# Fitting a minibinder to the surface of a putative transcriptional regulator

The surface this binder covers is mostly helical, with a hydrophobic patch of methionine, tyrosine, proline and leucines in the middle. To one side lies a polar loop, with a lysine nearby. To the other runs a helix carrying arginines and aspartates. The target is a putative transcriptional regulator from Actinomycetota, possibly a single domain of it.

Target sequence: MPNTADGQAAGLDPALRAELHELTASLCKALNEPKRLMLLYALADGPRSVGQLCEILDTTQPNVSQHLAMLRERGIVGTRRNGNSIIYSLRYPQLLRAIDLLRDIMAAEAGRRRGLAGRG

Starting minibinder, 63 residues: SNEEAFREFKEFRRKRLAEFKKTPEYREAAASGKAEEARERNFSADFEEFMRDNPGKFRVLAA

The two are predicted to dock like this:
């Protein structure tokens, strides 16, 4: 057992800490706004234009474009031109699988709490 | 699939929006040029309610 690693494991490596902070901030922004989460789900089946996303979410183009810009700035979505249209796609489709796992954890905790409340 | 889930959510939201448009709150917002803001505020509440009542929707992995 490396004694030096144990003695210095009191805090996170600065590079790892910065990486975790950035990841957490990006996910918090996506999860704190339901419209952005819905956009991620709409892109799960493939690339889509702003117009297609507006139709899927039944909402307006200025609102969708604002949220997409935020997602693009965080590196969560990418873009390409297709004629006069801009096509959005998930840069990391595995993010949705991570979100599904988190939702499974939240559902399990909610079920545990309901079981406790049901006994009261 | 997510396509079917979005179709169901849009129908749920359409029904909720139709009722909201009958309220004085919506008519006041529309009169002051804020109808879109009022509709978008309800989107978040509608999505949260739909997800709470339909926990298997909007999944990439099969439940």
């Amino acid at each position: 057992m490396p004694n030096t690693a144990d003695g210095q494991a009191a805090g996170l490596d600065p590079a790892l800490r910065a990486e975790l902070h950035e990841l957490t901030a990006s996910l918090c922004k996506a999860l704190n706004e339901p419209k952005r989460l819905m956009l991620l789900y709409a892109l799960a089946d493939g690339p889509r234009s702003v117009g297609q996303l507006c139709e899927i979410l039944d909402t307006t183009q200025p609102n969708v474009s604002q949220h997409l810009a935020m997602l693009r700035e965080r590196g969560i979505v990418g873009t390409r031109r297709n004629g006069n249209s801009i096509i959005y796609s998930l840069r990391y489709p595995q993010l949705l699988r991570a979100i599904d796992l988190l939702r499974d954890i939240m559902a399990a905790e909610a079920g545990r709490r309901r079981g406790l409340a049901g006994r009261g | 699939s997510n396509e079917e889930a979005f179709r169901e959510f849009k129908e749920f939201r359409r029904k909720r929006l139709a009722e909201f448009k009958k309220t004085p709150e919506y008519r006041e917002a529309a009169a002051s040029g804020k109808a879109e803001e009022a509709r978008e505020r309800n989107f978040s509440a509608d999505f949260e309610e739909f997800m709470r009542d339909n926990p298997g929707k909007f999944r990439v992995l099969a439940a």

The binder meets this surface with its first helix, its third helix and a loop at its C-terminal end. Every structure and every effect on binding described here is computed, not measured. Each step mutates the template, meaning the best design so far, and its mutations are carried forward only if the variant improves on it.

## Step 1: F6L and F43P

What happens with F6L in helix 1 and F43P in helix 3? The pair is predicted to weaken binding greatly. In the template, Phe6 rests against the target's Met38, Tyr41, Ala42, Ile56 and Leu57, and Phe43 against its Lys35 and Met38. The variant cannot be placed reliably. Leucine offers less surface and proline disrupts helices, so either could be responsible.

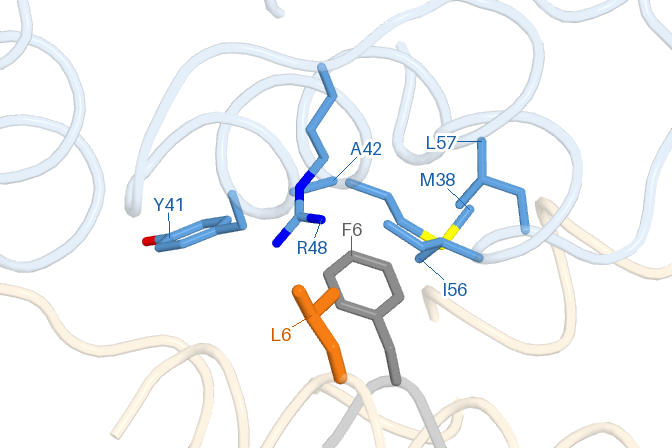
F6L among target Met38, Tyr41, Ala42, Ile56 and Leu57, with the old side chain gray, the new one orange and target residues blue. In every panel, a dashed line is a polar contact in that particular model; the discussion ignores those that don't recur across predictions.

## Step 2: F47N and F58Y

How does the binder respond to F47N in helix 3 and F58Y in the terminal loop? Predicted affinity falls sharply, and no dependable bound arrangement emerges. The template's Phe47 covers target Pro34, Leu37 and Met38, while its Phe58 lies on Met38 and Tyr41. Both replacements add polarity over a hydrophobic patch, which probably suits it poorly.

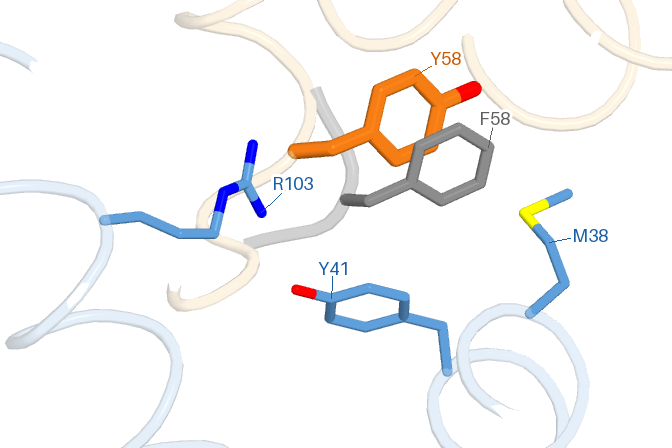
F58Y laid onto the template's pose, beside target Met38, Tyr41 and Arg103.

## Step 3: N2P and E40A

What about N2P at the start of helix 1, together with E40A in helix 3? This is expected to hurt badly. Binder Asn2 only grazes the target, but Glu40 forms a salt bridge with target Lys35 and a hydrogen bond with Thr59. Alanine can make neither. That is a plausible cause, though the variant's position is uncertain and the proline may contribute.

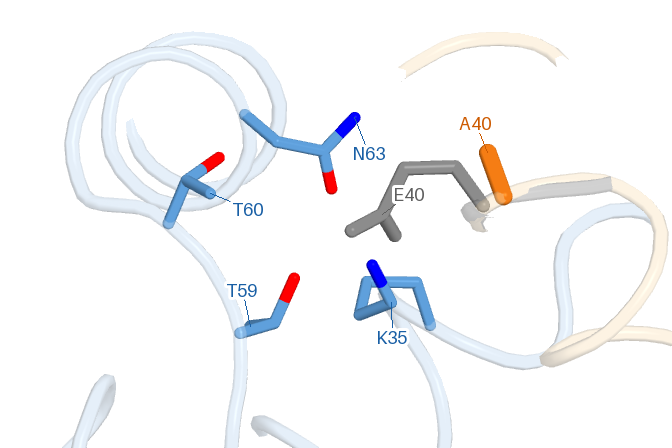
E40A superimposed on the template's pose, with target Lys35, Thr59, Thr60 and Asn63.

## Step 4: N2I and F6D

Where do two helix 1 mutations, N2I and F6D, leave the design? It comes out far behind in the prediction, without a trustworthy placement. Aspartate puts a charge where the binder's Phe6 ring meets target Met38, Ile56 and Leu57. Burying a carboxylate there should be costly, probably more so than replacing the peripheral Asn2.

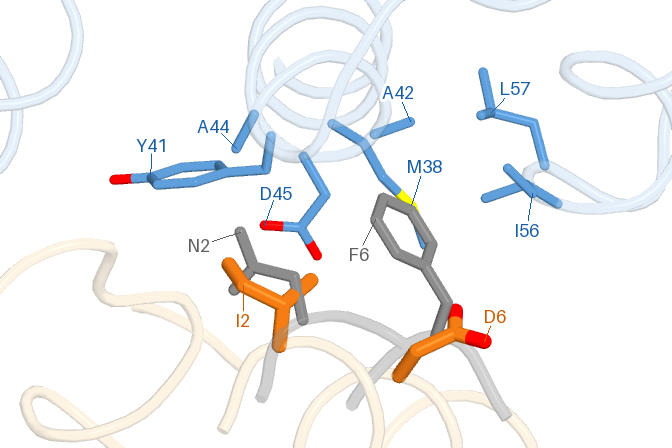
F6D and N2I, with target Met38, Tyr41, Asp45, Ile56 and Leu57.

## Step 5: M51I

Does M51I in helix 3 make a difference? Predicted affinity stays about the same. Methionine just brushes target Arg103, whereas isoleucine settles against it. Around target Tyr41, binder Asn2 and Phe47 gain contacts while Phe58 loses a backbone hydrogen bond. These shifts may offset one another, and the template stays.

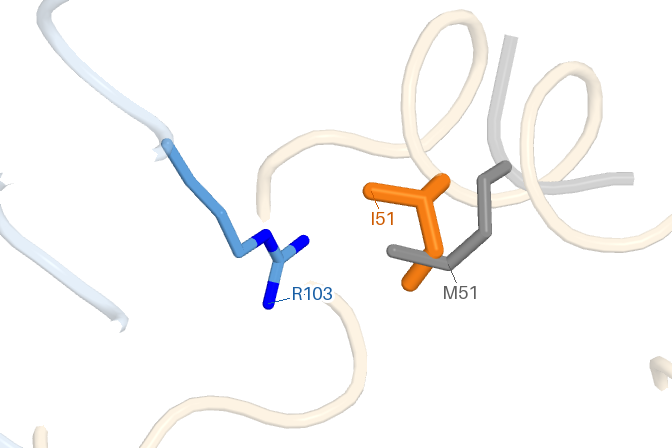
M51I next to target Arg103.

## Step 6: F6I and F58I

What follows from F6I in helix 1 and F58I in the loop? Together they are predicted to weaken binding. Binder Ile6 still touches target Met38, Ala42 and Ile56, but misses Tyr41 and Leu57, which the ring reaches. Binder Ile58 keeps the packing but loses the backbone hydrogen bond to Tyr41. Size and shape seem to matter as well as hydrophobicity.

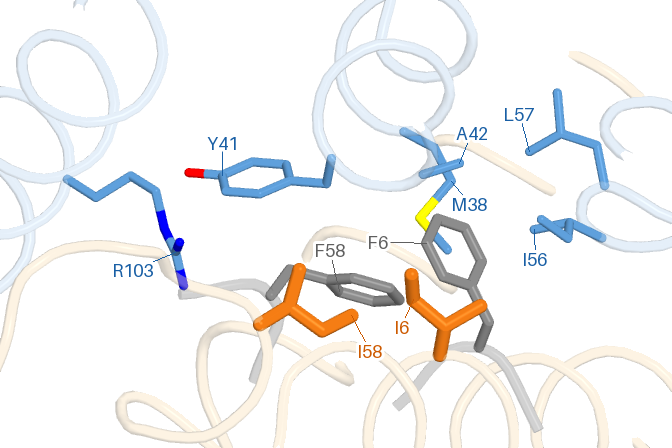
F6I and F58I, with target Met38, Tyr41, Ile56, Leu57 and Arg103.

## Step 7: F9R and P55D

How do F9R in helix 1 and P55D in the loop fare? They are predicted to be very harmful, and the binder's position becomes unclear. Arginine brings charge to the spot where Phe9 touches target Met38. Binder Pro55 bonds to target Arg103 through its backbone, which aspartate could also do, but losing proline may loosen the loop.

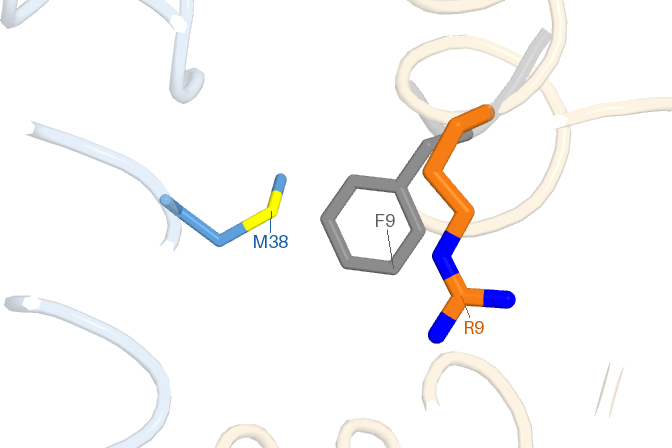
F9R laid onto the template's pose, near target Met38.

## Step 8: S44F and F58H

What should we expect from S44F in helix 3 and F58H in the loop? Predicted affinity drops steeply, with no reliable complex to inspect. The binder's small Ser44 sits against target Pro34, where phenylalanine might be crowded. Histidine, meanwhile, is a more polar partner than Phe58 for target Met38 and Tyr41. The effects cannot be separated.

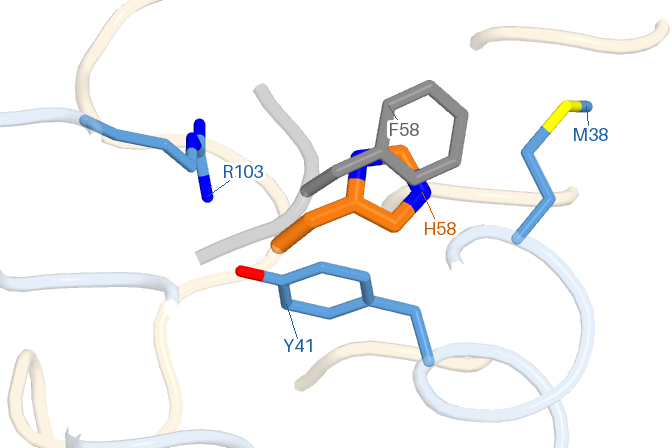
F58H with target Met38, Tyr41 and Arg103.

## Step 9: E36D and L61M

Which way do E36D in helix 3 and L61M in the loop move the prediction? They are predicted to be harmless, but bring no gain. The shorter Asp36 loses glutamate's hydrogen bond to target Thr60. Binder Met61 keeps leucine's contacts with target Arg97 and Asp100 and adds packing on the latter. Either these edge contacts matter little or the changes cancel.

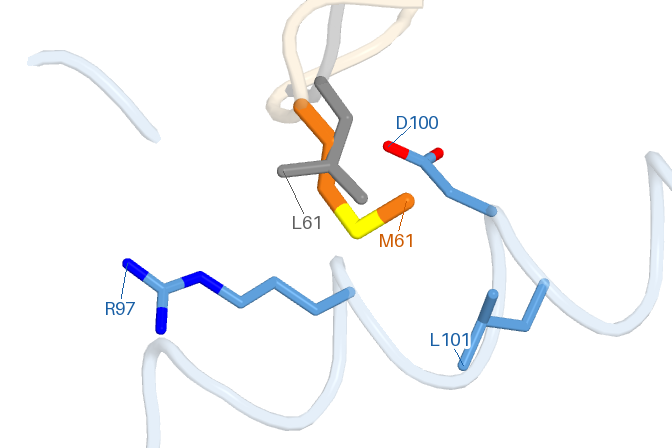
L61M beside target Arg97, Asp100 and Leu101.

## Step 10: E48Y and R59L

What comes of E48Y in helix 3 with R59L in the loop? The combination is expected to hurt severely, and its docking is unresolved. Binder Glu48 hardly reaches target Pro34, but Arg59 makes a salt bridge with target Asp104 and a hydrogen bond to the backbone of Asp100. Leucine's side chain offers neither, a likely cost, though the bulky tyrosine may also interfere.

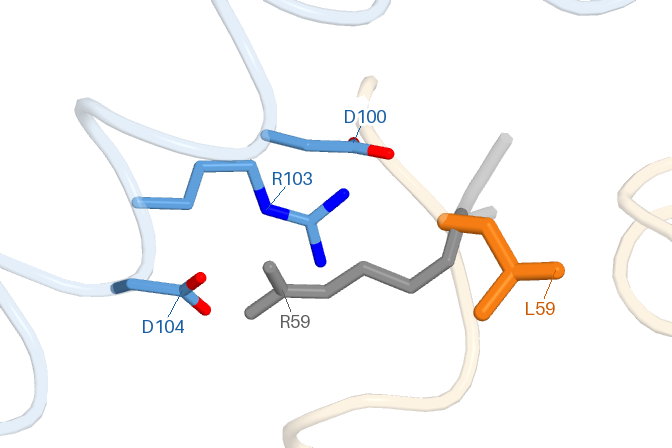
R59L overlaid on the template's pose, with target Asp100, Arg103 and Asp104.

## Step 11: E48L and M51L

Suppose helix 3 takes E48L and M51L: what then? The pair is predicted to strengthen binding. Leu48 packs against target Pro34, which glutamate only skims, while Leu51 stays in light contact with the target. Binder Asn2 and Phe47 gain contacts with target Tyr41, and Lys10 bonds to the backbone of target Ile56. A nonpolar partner plausibly suits the proline ring, but neither leucine is tested alone. Both enter the template.

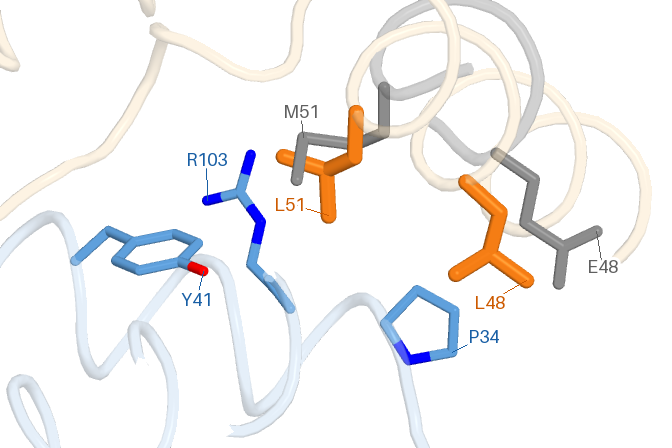
E48L and M51L, with target Pro34, Tyr41 and Arg103.

## Step 12: R13F

What does R13F in helix 1 do? Predicted affinity rises, and Phe13 joins the template. Neither side chain holds a steady contact with the target, so direct contacts do not explain this. Elsewhere, binder Arg39 gains a salt bridge with target Asp58 and Glu40 a hydrogen bond to target Thr59, while binder Phe47 and Arg59 shed some contacts. The ring may alter how the binder's own helices pack.

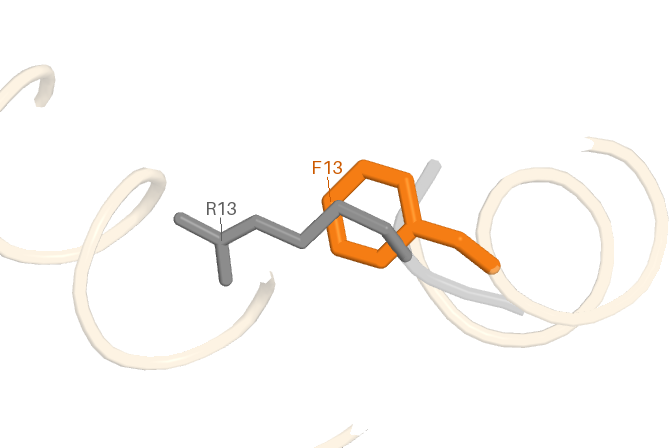
R13F, with no target residue near enough to be drawn.

## Step 13: K10R

How does K10R, exchanging one positive side chain for another in helix 1, compare? It comes out behind in the prediction. Lys10 hydrogen-bonds to the backbones of target Glu55 and Ile56. Arginine keeps only the Ile56 bond and shifts its packing from Ile56 to Asp58. Its broad, flat tip may fit less well in this setting.

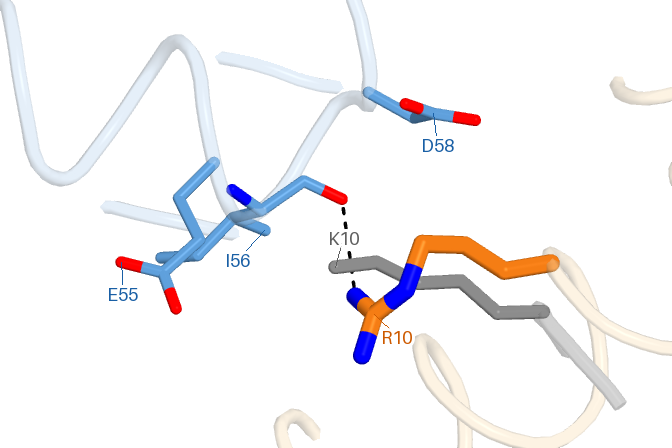
K10R beside target Glu55, Ile56 and Asp58.

## Step 14: K10Y and R59E

And K10Y in helix 1, paired with R59E in the loop? Binding is predicted to weaken drastically, with no convincing placement. Tyrosine removes the amine that Lys10 offers the target backbone. Glutamate reverses the charge of binder Arg59, which faces target Asp100 and Asp104, so repulsion is a reasonable suspect.

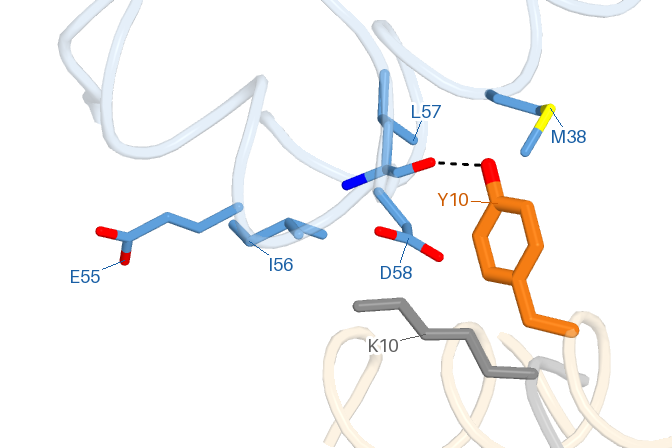
K10Y with target Met38, Glu55, Ile56, Leu57 and Asp58.

## Step 15: K10R and F43Q

What happens when K10R comes with F43Q in helix 3? This variant comes out ahead in the prediction and becomes the template. Phe43 lies against target Met38, Leu57 and Asp58; glutamine instead hydrogen-bonds to Lys35 and to the backbones of Leu57 and Asp58. Binder Arg14 also gains a salt bridge with Asp58.

Arg10 makes the same contacts as in step 13, where it alone is predicted to hurt the same template, so the gain points to F43Q. Glutamine apparently satisfies polar groups that a ring can only cover.

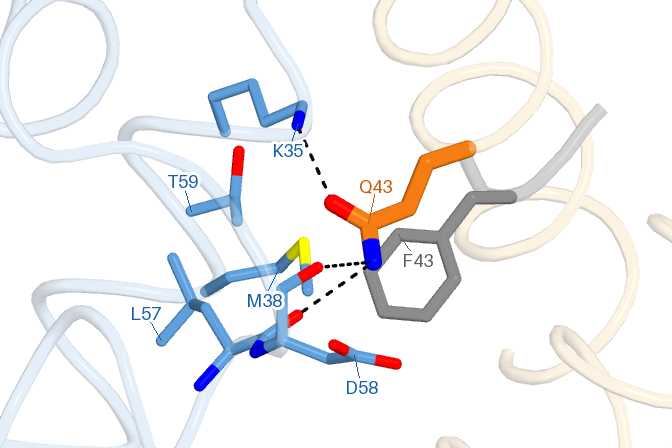
F43Q among target Lys35, Met38, Leu57, Asp58 and Thr59.

## Step 16: F47L and L51Y

How does helix 3 take to F47L and L51Y? They are predicted to be strongly harmful. Unlike Phe47, Leu47 misses target Leu37 and Tyr41, touching Pro34, Lys35 and Met38. Binder Tyr51 gives up leucine's contact with Tyr41 to pack on Pro34 and Leu37 and bond to the target backbone. The new contacts seem a poor exchange for covering Tyr41.

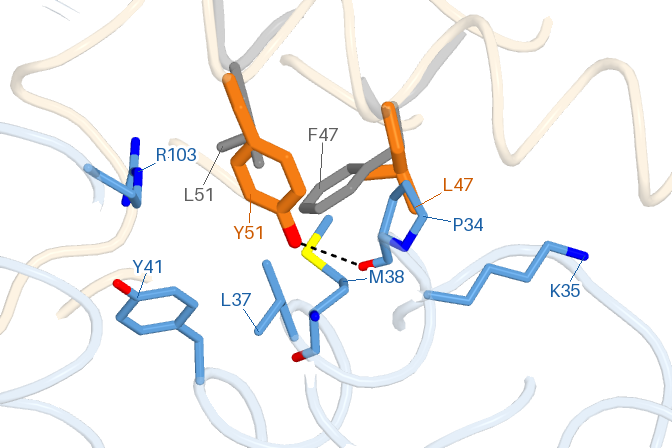
F47L and L51Y, with target Pro34, Lys35, Leu37, Met38 and Tyr41.

## Step 17: R10W

What is the effect of R10W in helix 1? Predicted affinity falls. Tryptophan keeps arginine's contacts with target Ile56 and Asp58 and adds Met38 and Leu57. However, binder Arg39 loses its hold on Asp58, and Glu36 its bond to target Thr60. The large ring may disturb this polar network.

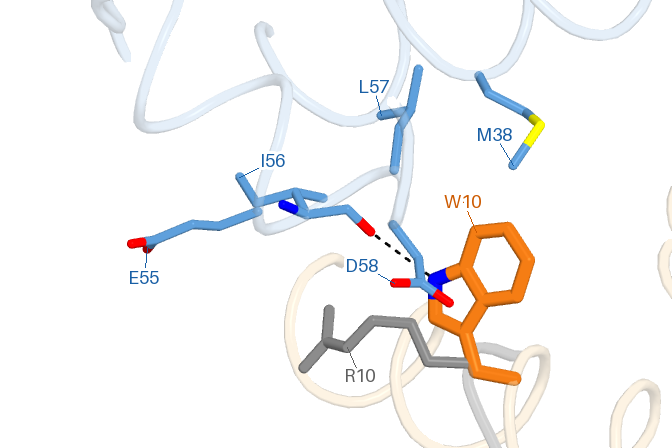
R10W with target Met38, Ile56, Leu57 and Asp58.

## Step 18: R39I and L61D

Do R39I in helix 3 and L61D in the loop shift the balance? The variant comes out about level in the prediction and is not kept. Isoleucine gives up Arg39's salt bridge and hydrogen bond with target Asp58, and aspartate loses Leu61's faint touch on target Arg97. Perhaps binder Arg10 and Arg14 are partners enough for Asp58.

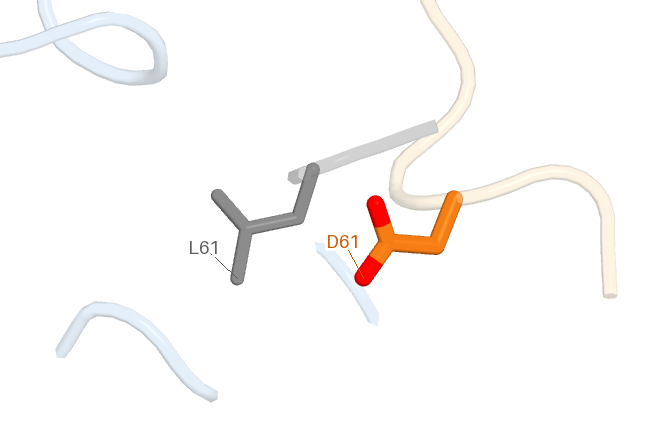
L61D with the old binder laid onto the new pose, and no target residue close enough to draw.

## Step 19: R14K and E36W

What do R14K in helix 1 and E36W in helix 3 bring? They are expected neither to help nor to hurt, so the template stands. Lys14 lacks arginine's salt bridge to target Asp58, and Trp36 touches target Thr60 without glutamate's hydrogen bond. As in step 9, that bond appears dispensable.

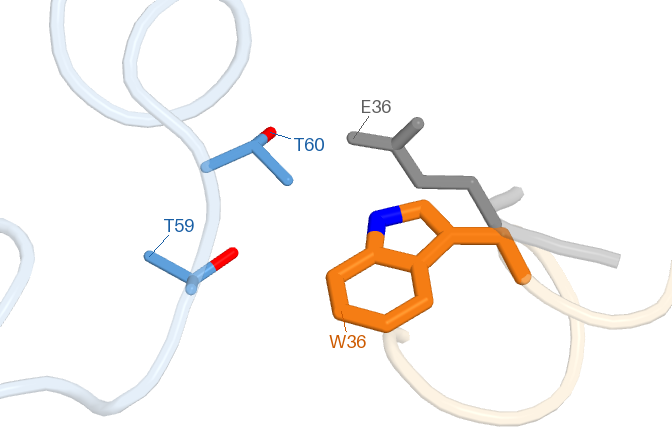
E36W next to target Thr59 and Thr60.

## The resulting design

The best design overall is that of step 15, which carries K10R, R13F, F43Q, E48L and M51L. It comes out far ahead of the start in the prediction, and its interface is modelled with confidence.

Final sequence: SNEEAFREFREFFRKRLAEFKKTPEYREAAASGKAEEARERNQSADFLEFLRDNPGKFRVLAA

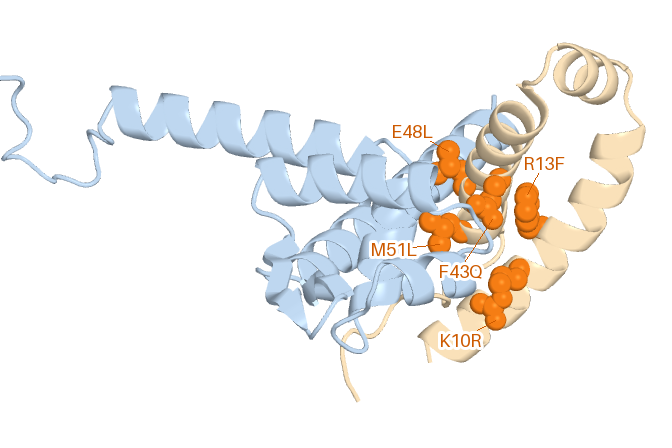
The whole final complex, with the target pale blue, the binder pale orange and the side chains that differ from the start as orange spheres.

## What does this target want from a binder?

Over the hydrophobic patch around target Met38 and Tyr41, the predictions favor keeping the binder's Phe6, Phe9, Phe47 and Phe58. Every variant replacing one of them falls behind, although each carries a second mutation. Leucines at binder positions 48 and 51, favored as a pair, extend this cover at target Pro34 and Tyr41. Phe13 is predicted to help without steadily touching the target.

Where the patch meets target Lys35 and the Asp58 loop, the predictions favor polar side chains: glutamine at binder position 43 and, on less direct evidence, glutamate at 40. Position 10 seems to suit a positive hydrogen-bond donor; the final design has arginine, though lysine does better in the only direct comparison. On the opposite flank, binder Arg59 appears to be a good match for target Asp100 and Asp104. Binder positions 14, 36, 39 and 61 tolerate the replacements tried.

The predictions argue against charged or smaller side chains over the central patch, proline within helix 3, bulky aromatics at position 10 and loss of the positive charge at position 59.